A leucine on the surface of a helix, with acidic neighbours on either side, distinguished the site on the target, an HPt domain-containing protein. Every structure and binding outcome described here came from computation, and none was measured.

The target sequence was: MQHRPTPSEPLWAAACGEHLDPEVIASLVDLGGEDEPDLIVELIDLFFEDADVRILDLENAFKAHDWDQVVRVAHTLKGASGTIGAIRLSEACKAVEMEARDGGLTSESLDRAIESHLSAQFSLVCLRAQLTGLDGGHQQRTA

The starting design, an 89-residue minibinder, was: MKSLKEEVIEALEEFLEIVEETGDEELEDEVKEAIEEVKKADSDEDILKLVKRKFKPFMKLIAENPENVIILAQAYIQLLKQIYKIFRR

Modelled complex:
Amino acid sequence: MQHRPTPSEPLWAAACGEHLDPEVIASLVDLGGEDEPDLIVELIDLFFEDADVRILDLENAFKAHDWDQVVRVAHTLKGASGTIGAIRLSEACKAVEMEARDGGLTSESLDRAIESHLSAQFSLVCLRAQLTGLDGGHQQRTA
Amino acid sequence: MKSLKEEVIEALEEFLEIVEETGDEELEDEVKEAIEEVKKADSDEDILKLVKRKFKPFMKLIAENPENVIILAQAYIQLLKQIYKIFRR
């Protein structure tokens, strides 16, 4: 059962679903405070810019059997995904990193990381839209 | 047999078709620019570099279009799936 926000909870909490840790997201919202209320939006945008690139780097390193490069890229994506609260992606990247350190990555483990990445991306874009839309939908044209 | 360039262009054109249906002019312009740069690329390695650079703004632009965010995000996820398959081969 998905977490359902109570009247006292932020409306964005429902967008986290299974792929985003709402406690991590809440702490990122709090980090910006009154001084930088859009900080979490900026962090999400930075993640968007890097994550797709890092998946492509994993694909290329896997294809080349460059296990040292797989370790490096997976380690970076594990850290970045953990920081933004994409916990399933972070776990999948940890598995990819460990397999590469042991001398080989399976296509099954790489595919799990890709699927977790795609799911995290979808959840994050929906979350970002809700965070910017909670200003009462002020960008909605009414007439 | 399609080249990598042709496959990437086709994937981007499929994404562009959906973007055009939403009327999102800014995202449309970015996708069209990506297509034109891929057409000019001299090698598969250059195309990979272009994808890494030109795709960066797409998800931010999608999120800034909340009226269409679901349809556009689904289309972009499909584009990424196609791209990952193309480069794995």
């Amino acid at each position: 059962m998905q977490h359902r926000p109570t009247p006292s909870e932020p409306l964005w909490a429902a967008a986290c679903g299974e792929h985003l840790d709402p406690e991590v997201i809440a702490s990122l919202v709090d980090l910006g405070g009154e001084d930088e209320p859009d900080l979490i939006v900026e962090l999400i945008d930075l993640f968007f810019e890097d994550a797709d690139v890092r998946i492509l780097d994993l694909e290329n390193a896997f294809k080349a059997h460059d296990w040292d490069q797989v370790v490096r890229v997976a380690h970076t994506l594990k850290g970045a995904s953990g920081t933004i609260g994409a916990i399933r992606l972070s776990e999948a990247c940890k598995a990819v990193e460990m397999e590469a350190r042991d001398g080989g990555l399976t296509s099954e483990s790489l595919d799990r990381a890709i699927e977790s990445h795609l799911s995290a991306q979808f959840s994050l874009v929906c979350l970002r839209a809700q965070l910017t839309g909670l200003d009462g939908g002020h960008q909605q044209r009414t007439a | 047999m399609k080249s990598l360039k042709e496959e990437v262009i086709e994937a981007l054109e499929e994404f562009l078709e959906i973007v055009e249906e939403t009327g999102d002019e800014e995202l449309e312009d970015e996708v069209k620019e990506a297509i034109e740069e891929v057409k000019k690329a001299d090698s598969d390695e250059d195309i990979l570099k272009l994808v890494k650079r030109k795709f960066k703004p797409f998800m931010k632009l999608i999120a800034e279009n909340p009226e269409n965010v679901i349809i556009l995000a689904q289309a972009y996820i499909q584009l990424l799936k196609q791209i990952y398959k193309i480069f794995r081969r």

That leucine, target Leu56, lay against the binder's third and fourth helices. Each mutant was built on the best design then available, called the template, and its mutations were carried forward only if it ranked better.

The first mutant combined Lys56Arg and Ala63Leu in the third helix, where the lysine had rested against target Glu49 and the alanine against target Arg128. The pair was predicted to enhance affinity and entered the template. Arg56 kept its contact and formed a salt bridge to target Asp50, while Leu63 also reached target Phe48, although binder Glu64 lost its bridge to target Arg128. Either the new charge pair or better cover of the aromatic ring could have been responsible.

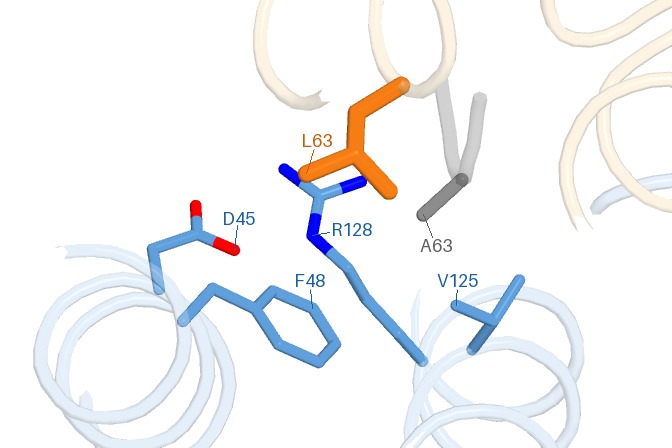
Ala63Leu is shown with the old side chain in gray, the new one in orange, and target Asp45, Phe48, Val125 and Arg128 in blue. Here and below, any dashes link polar atoms that lie close in one sampled model; the discussion ignores those that don't recur across predictions.

Leu48Ser replaced a third-helix leucine that had leaned on target Leu56. The mutation pushed predicted binding upward and was retained. The serine exchanged that nonpolar contact for a hydrogen bond to target Asn60, and binder Arg88 gained a backbone hydrogen bond with target Glu59. A small polar side chain probably suited this edge of the site.

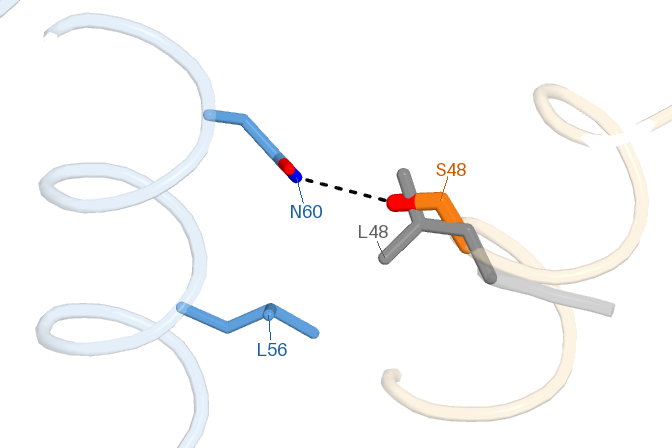
Leu48Ser is shown beside target Leu56 and Asn60.

Gln74Glu and Lys81Arg altered fourth-helix residues touching target Phe122 and Leu118, respectively. The binder bearing both was predicted to outperform the template and took its place. Each new side chain kept the same partner, so the contacts did not explain the gain.

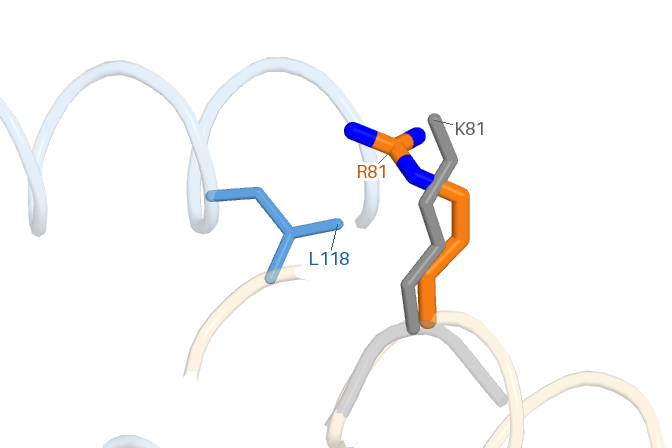
Lys81Arg is shown with target Leu118.

Leu80Gln introduced an amide where the fourth helix met target Asp52 and Leu118. The computed effect was affinity-reducing. Of those partners the glutamine kept only Leu118, and binder Phe55 lost contact with target Asp52 and Val53. The position seemed to prefer a nonpolar group, perhaps because an amide gave up water there without gaining a hydrogen bond to the target.

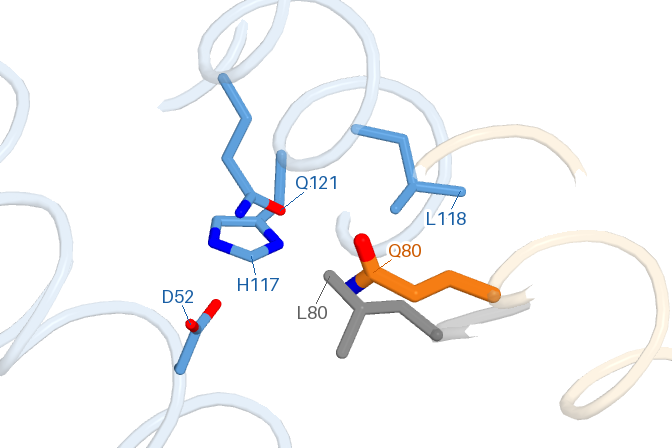
Leu80Gln is shown among target Asp52, His117, Leu118 and Gln121.

Ile70Phe enlarged a fourth-helix residue lying against target Phe122 and Cys126. Predicted binding essentially did not move. The ring contacted target Cys126 and Ala129, while both it and binder Glu74 lost target Phe122, suggesting a roughly even trade of surfaces.

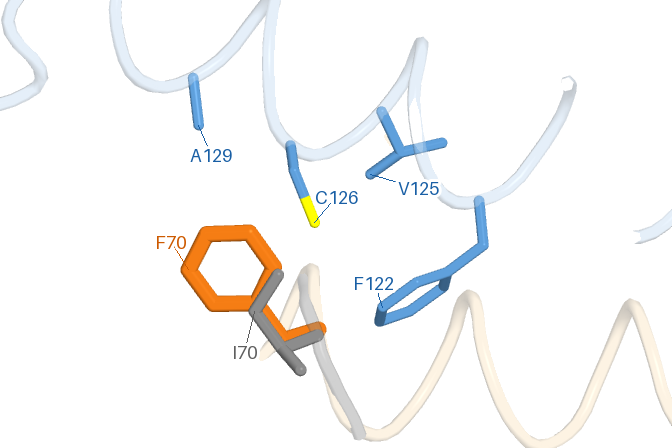
Ile70Phe is shown near target Phe122, Val125, Cys126 and Ala129.

Lys52Leu and Phe55Leu came together in the third helix. Both original residues had touched target Val53 and Leu56; the lysine also formed a salt bridge to target Asp57, and the phenylalanine reached target Asp52. This mutant was predicted to fall far short of the template. Leu52 kept only target Leu56, and Leu55 had no lasting partner. Loss of the charge pair, the broad aromatic surface or both probably accounted for the decline.

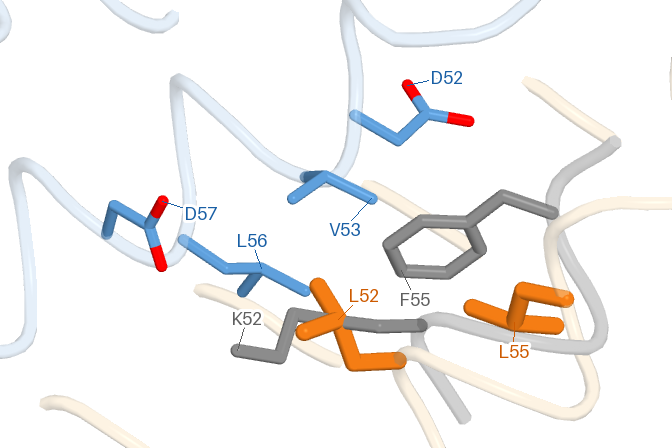
Lys52Leu and Phe55Leu are shown opposite target Asp52, Val53, Leu56 and Asp57.

Tyr84Phe and Arg88Ala changed the end of the fourth helix. The tyrosine had hydrogen-bonded to the backbone of target Asp52 and nestled against target Ile55, Leu56 and Ile114. The arginine had formed salt bridges to target Glu59 and Asp111 and touched target Phe62 and Leu110. The prediction classed the pair as strongly affinity-reducing. The binder could no longer be placed reliably, so there were no new contacts to interpret. Removal of the hydroxyl, the long side chain or both may have unseated this end of the helix.

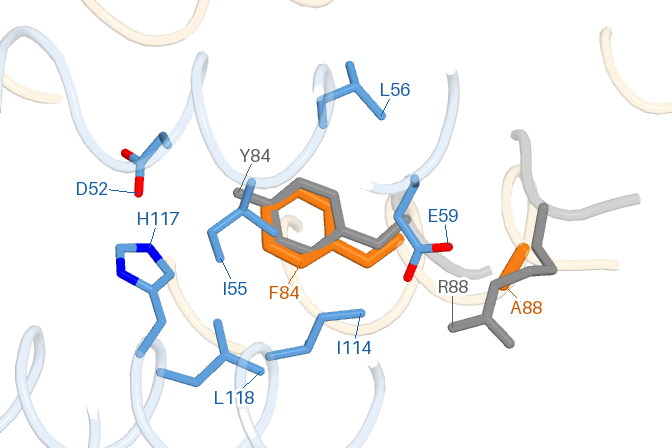
Tyr84Phe and Arg88Ala are shown with target residues including Asp52, Ile55, Leu56, Glu59 and Ile114.

Lys52Asp reversed the charge facing target Asp57, and Ala73Ile enlarged a fourth-helix residue touching target Phe122 and Val125. Together they drove modelled binding sharply downward. The new aspartate retained only target Leu56, Ile73 kept the alanine's partners, and binder Phe55 lost its target contacts. An acid may have been repelled by this acidic stretch, or the branched isoleucine may have propped the helices apart.

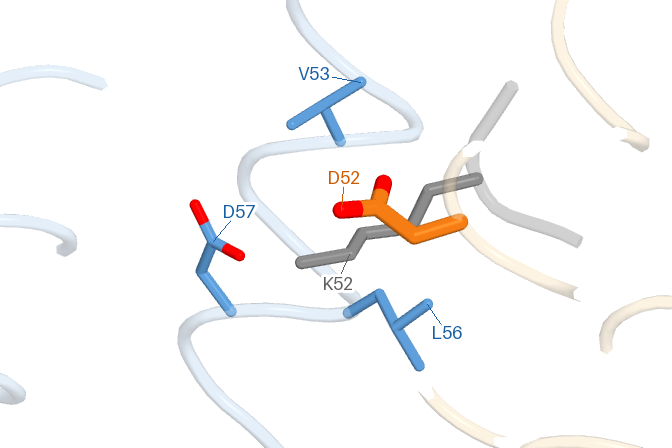
Lys52Asp is shown beside target Val53, Leu56 and Asp57.

Ile18Val, at a first-helix position with no persistent target contact, accompanied a repeat of Ile70Phe beside target Phe122 and Cys126. The binder bearing them was expected to perform like the template. Phe70 again exchanged target Phe122 for Ala129, and Val18 stayed out of the interface, where its smaller size apparently mattered little.

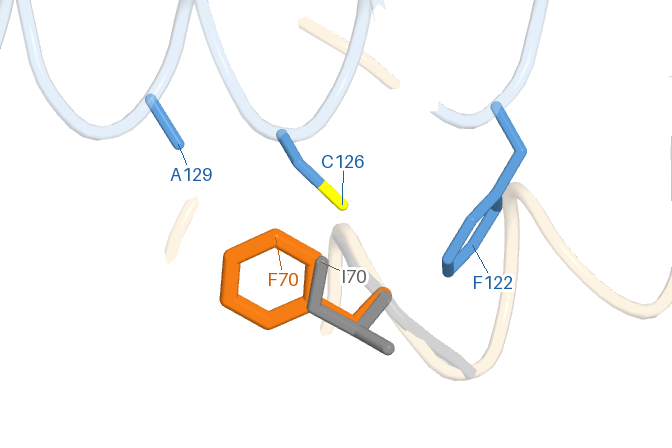
Ile70Phe is shown with target Phe122, Cys126 and Ala129.

Ala73Ile, facing target Phe122 and Val125, was next paired with Ile83Ala, which shortened a fourth-helix residue resting on target Leu56. The computed effect was a large reduction in affinity. Ile73 gained no partners, Ala83 no longer reached the target, and binder Ile70 lost target Phe122. Both mutants containing Ile73 had thus fared poorly, consistent with crowding, but uncovering target Leu56 was also a plausible cause here.

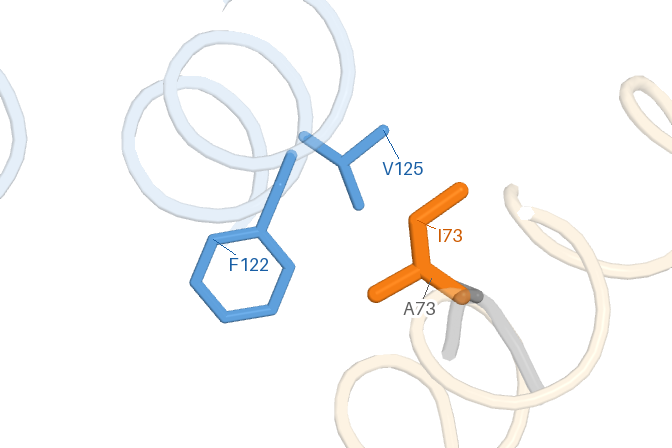
Ala73Ile is shown against target Phe122 and Val125.

Leu16Glu changed a first-helix residue outside the interface, while Phe87Arg replaced a fourth-helix ring lying on target Leu56. The pair sent predicted binding steeply downward. Arg87 left the leucine, forming a salt bridge to target Glu59 and hydrogen bonds with target Asn60 and Lys63, but it also approached that lysine's positive charge. These polar contacts may not have repaid the lost packing, and Glu16 may separately have disturbed the binder's fold.

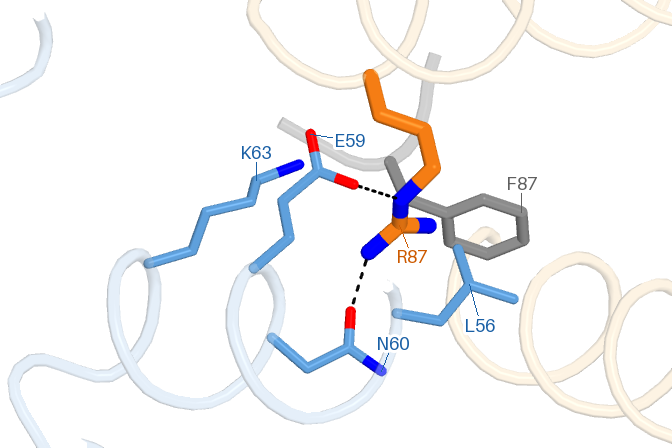
Phe87Arg is shown among target Leu56, Glu59, Asn60 and Lys63.

Leu80Met and Arg88Met replaced the leucine touching target Asp52 and Leu118 and the arginine bridging to target Glu59 and Asp111. This mutant roughly matched the template in predicted binding. Met80 kept target Asp52, and Met88 still lay along target Glu59, Phe62 and Leu110 without the salt bridges. Unless the changes offset each other, length seemed to matter more than charge at binder position 88, and another nonpolar chain sufficed at position 80.

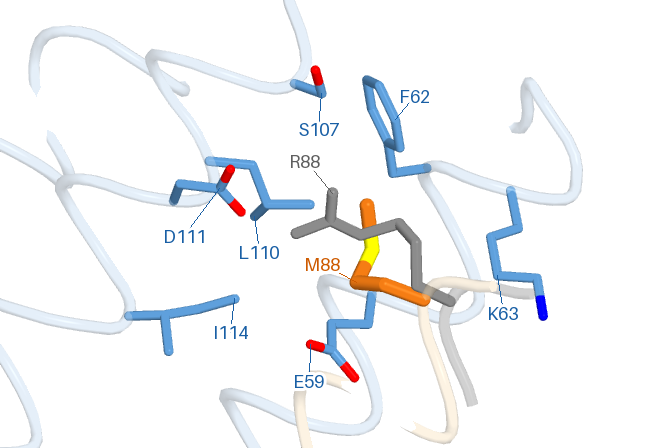
Arg88Met is shown with target residues including Glu59, Phe62, Leu110 and Asp111.

Ile70Asp and Leu80Arg placed charges where the isoleucine had met target Phe122 and Cys126 and the leucine had met target Asp52 and Leu118. The pair was predicted to be severely affinity-reducing. No dependable bound arrangement emerged. The cost of burying charge was a likely reason, even with target Asp52 near position 80, although the two mutations could not be judged separately.

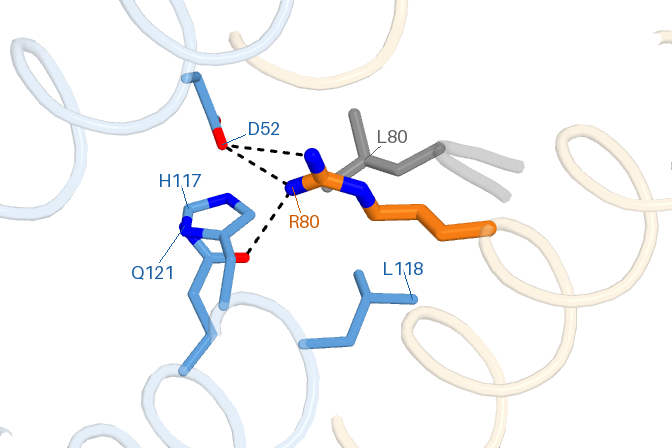
Leu80Arg is shown with target Asp52, His117, Leu118 and Gln121.

Arg56Pro replaced the third-helix residue touching target Glu49, and Asn65Leu a loop residue that grazed target Arg141. These mutations moved computed binding downward. Pro56 only brushed target Glu49 and Val53, Leu65 had no regular partner, and binder Phe55 lost its contacts. Proline lacks the backbone amide hydrogen used within a helix and may have distorted this one, though the loop mutation could also have contributed.

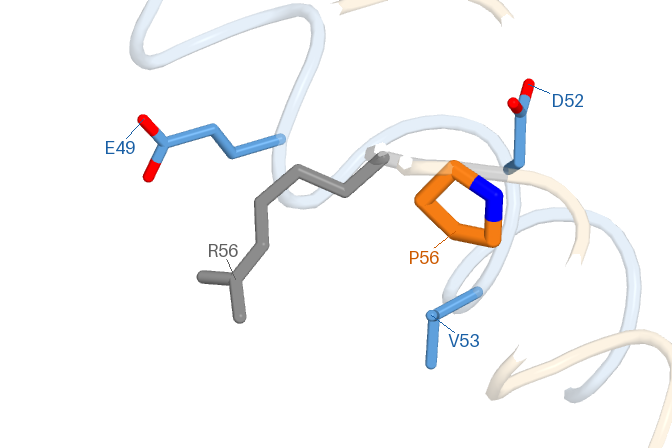
Arg56Pro is shown near target Glu49, Asp52 and Val53.

Leu61Lys altered a third-helix residue in marginal contact with target Arg141. The binder bearing it was predicted to behave much like the template. The lysine made no sustained target contact, suggesting that this position contributed little to the interface.

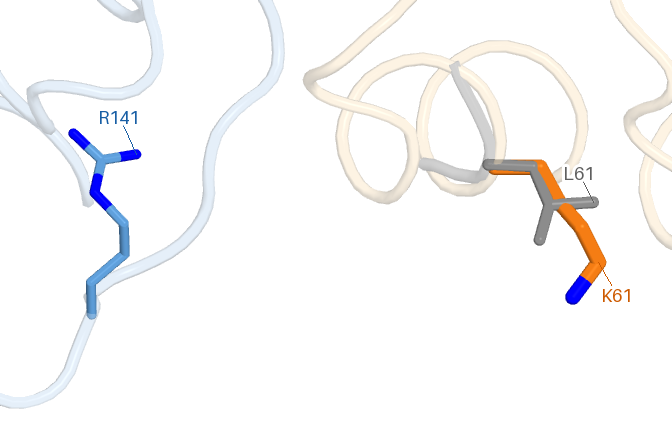
Leu61Lys is shown with target Arg141.

Arg89Glu reversed the charge of the binder's terminal residue, which had shared a backbone hydrogen bond with target Lys63. The mutation was modelled as affinity-neutral. The glutamate only skimmed that lysine, so the bond at this presumably mobile chain end appeared dispensable.

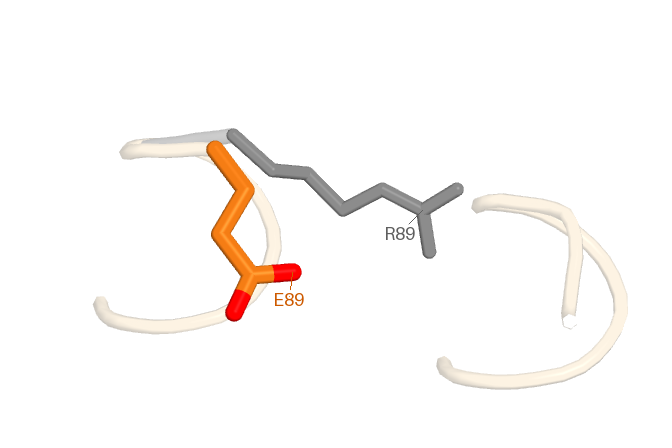
Arg89Glu is shown with no target residue near enough to be drawn.

Met59Ser shortened a third-helix side chain that had spanned target Phe48, Gln121 and Val125. Predicted binding stayed basically where it was. The serine touched target Phe48 and Glu49, while binder Ile70 picked up target Val125 and binder Tyr76 picked up target Phe48. These neighbours may have compensated, even though binder Phe55 lost target Val53 and Leu56.

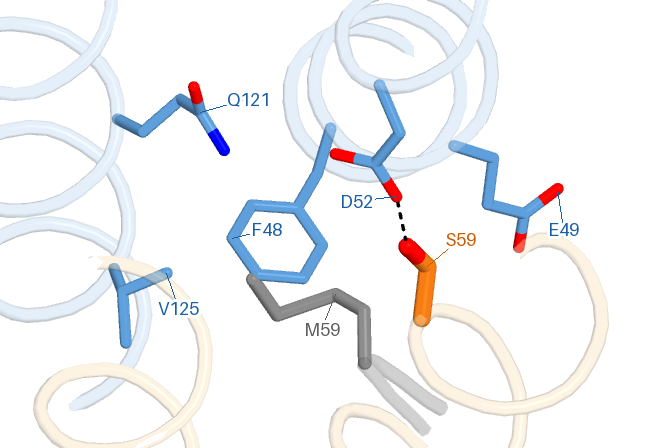
Met59Ser is shown among target Phe48, Glu49, Asp52, Gln121 and Val125.

Leu61Asp and Glu64Trp changed two third-helix residues near target Arg141, which the leucine had touched lightly and the glutamate had held in a salt bridge. The mutant was predicted to underperform the template. Neither new residue engaged the target consistently, and binder Phe55 lost its contacts. Because position 61 had tolerated lysine, the broken bridge was a plausible cause, although aspartate's poor fit to helices may also have mattered.

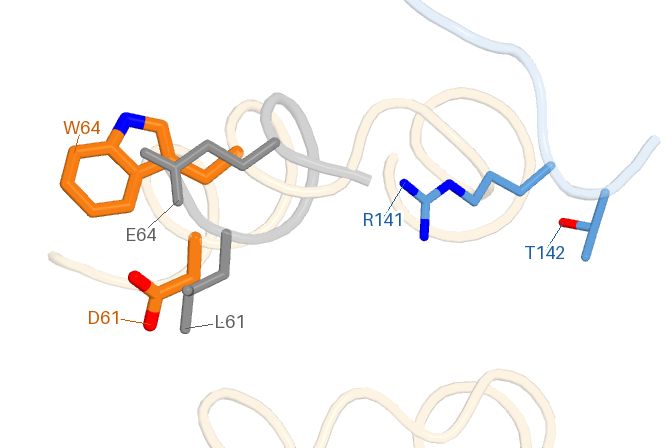
Leu61Asp and Glu64Trp are shown with target Arg141 and Thr142.

The best design overall carried Leu48Ser, Lys56Arg, Ala63Leu, Gln74Glu and Lys81Arg. It was predicted to bind far better than the starting design, with a confidently modelled interface.

Its sequence was: MKSLKEEVIEALEEFLEIVEETGDEELEDEVKEAIEEVKKADSDEDISKLVKRKFRPFMKLILENPENVIILAEAYIQLLRQIYKIFRR

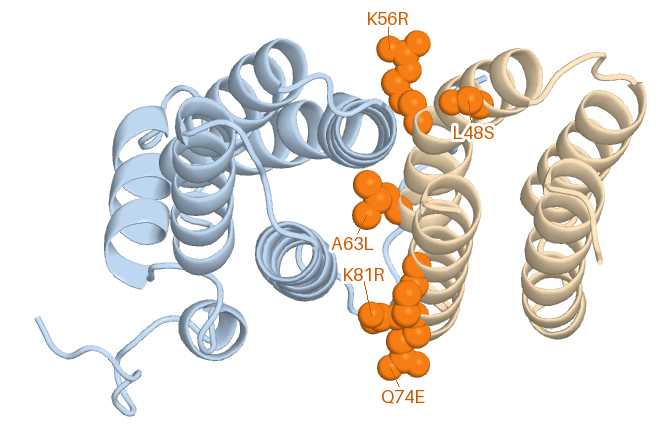
The whole final complex is shown with the target in pale blue, the binder in pale orange and the side chains that differ from the start as orange spheres.

Taken together, the predictions favored two helices presenting a nonpolar centre and complementary polar edges. Binder Phe55, Ile83, Tyr84 and Phe87 covered target Leu56, with the tyrosine also bonding to the target backbone. Binder Ile70, the small Ala73, Ile77 and a leucine or methionine at position 80 lined the surface near target Leu118 and Phe122. At the edges, the favored binder had serine at 48, lysine at 52 facing target Asp57, glutamate at 64 facing target Arg141, and a long side chain, not necessarily charged, at 88. Binder Arg56 with Leu63, and Glu74 with Arg81, were supported only as pairs, while positions 59, 61 and 89 each tolerated a single substitution.

The predictions disfavored glutamine at binder position 80. On the less direct evidence of double mutants, they also argued against charge at positions 70, 80 or 87, leucine or an acid at 52, bulk at 73, proline within the third helix, and trimming the side chains around target Leu56.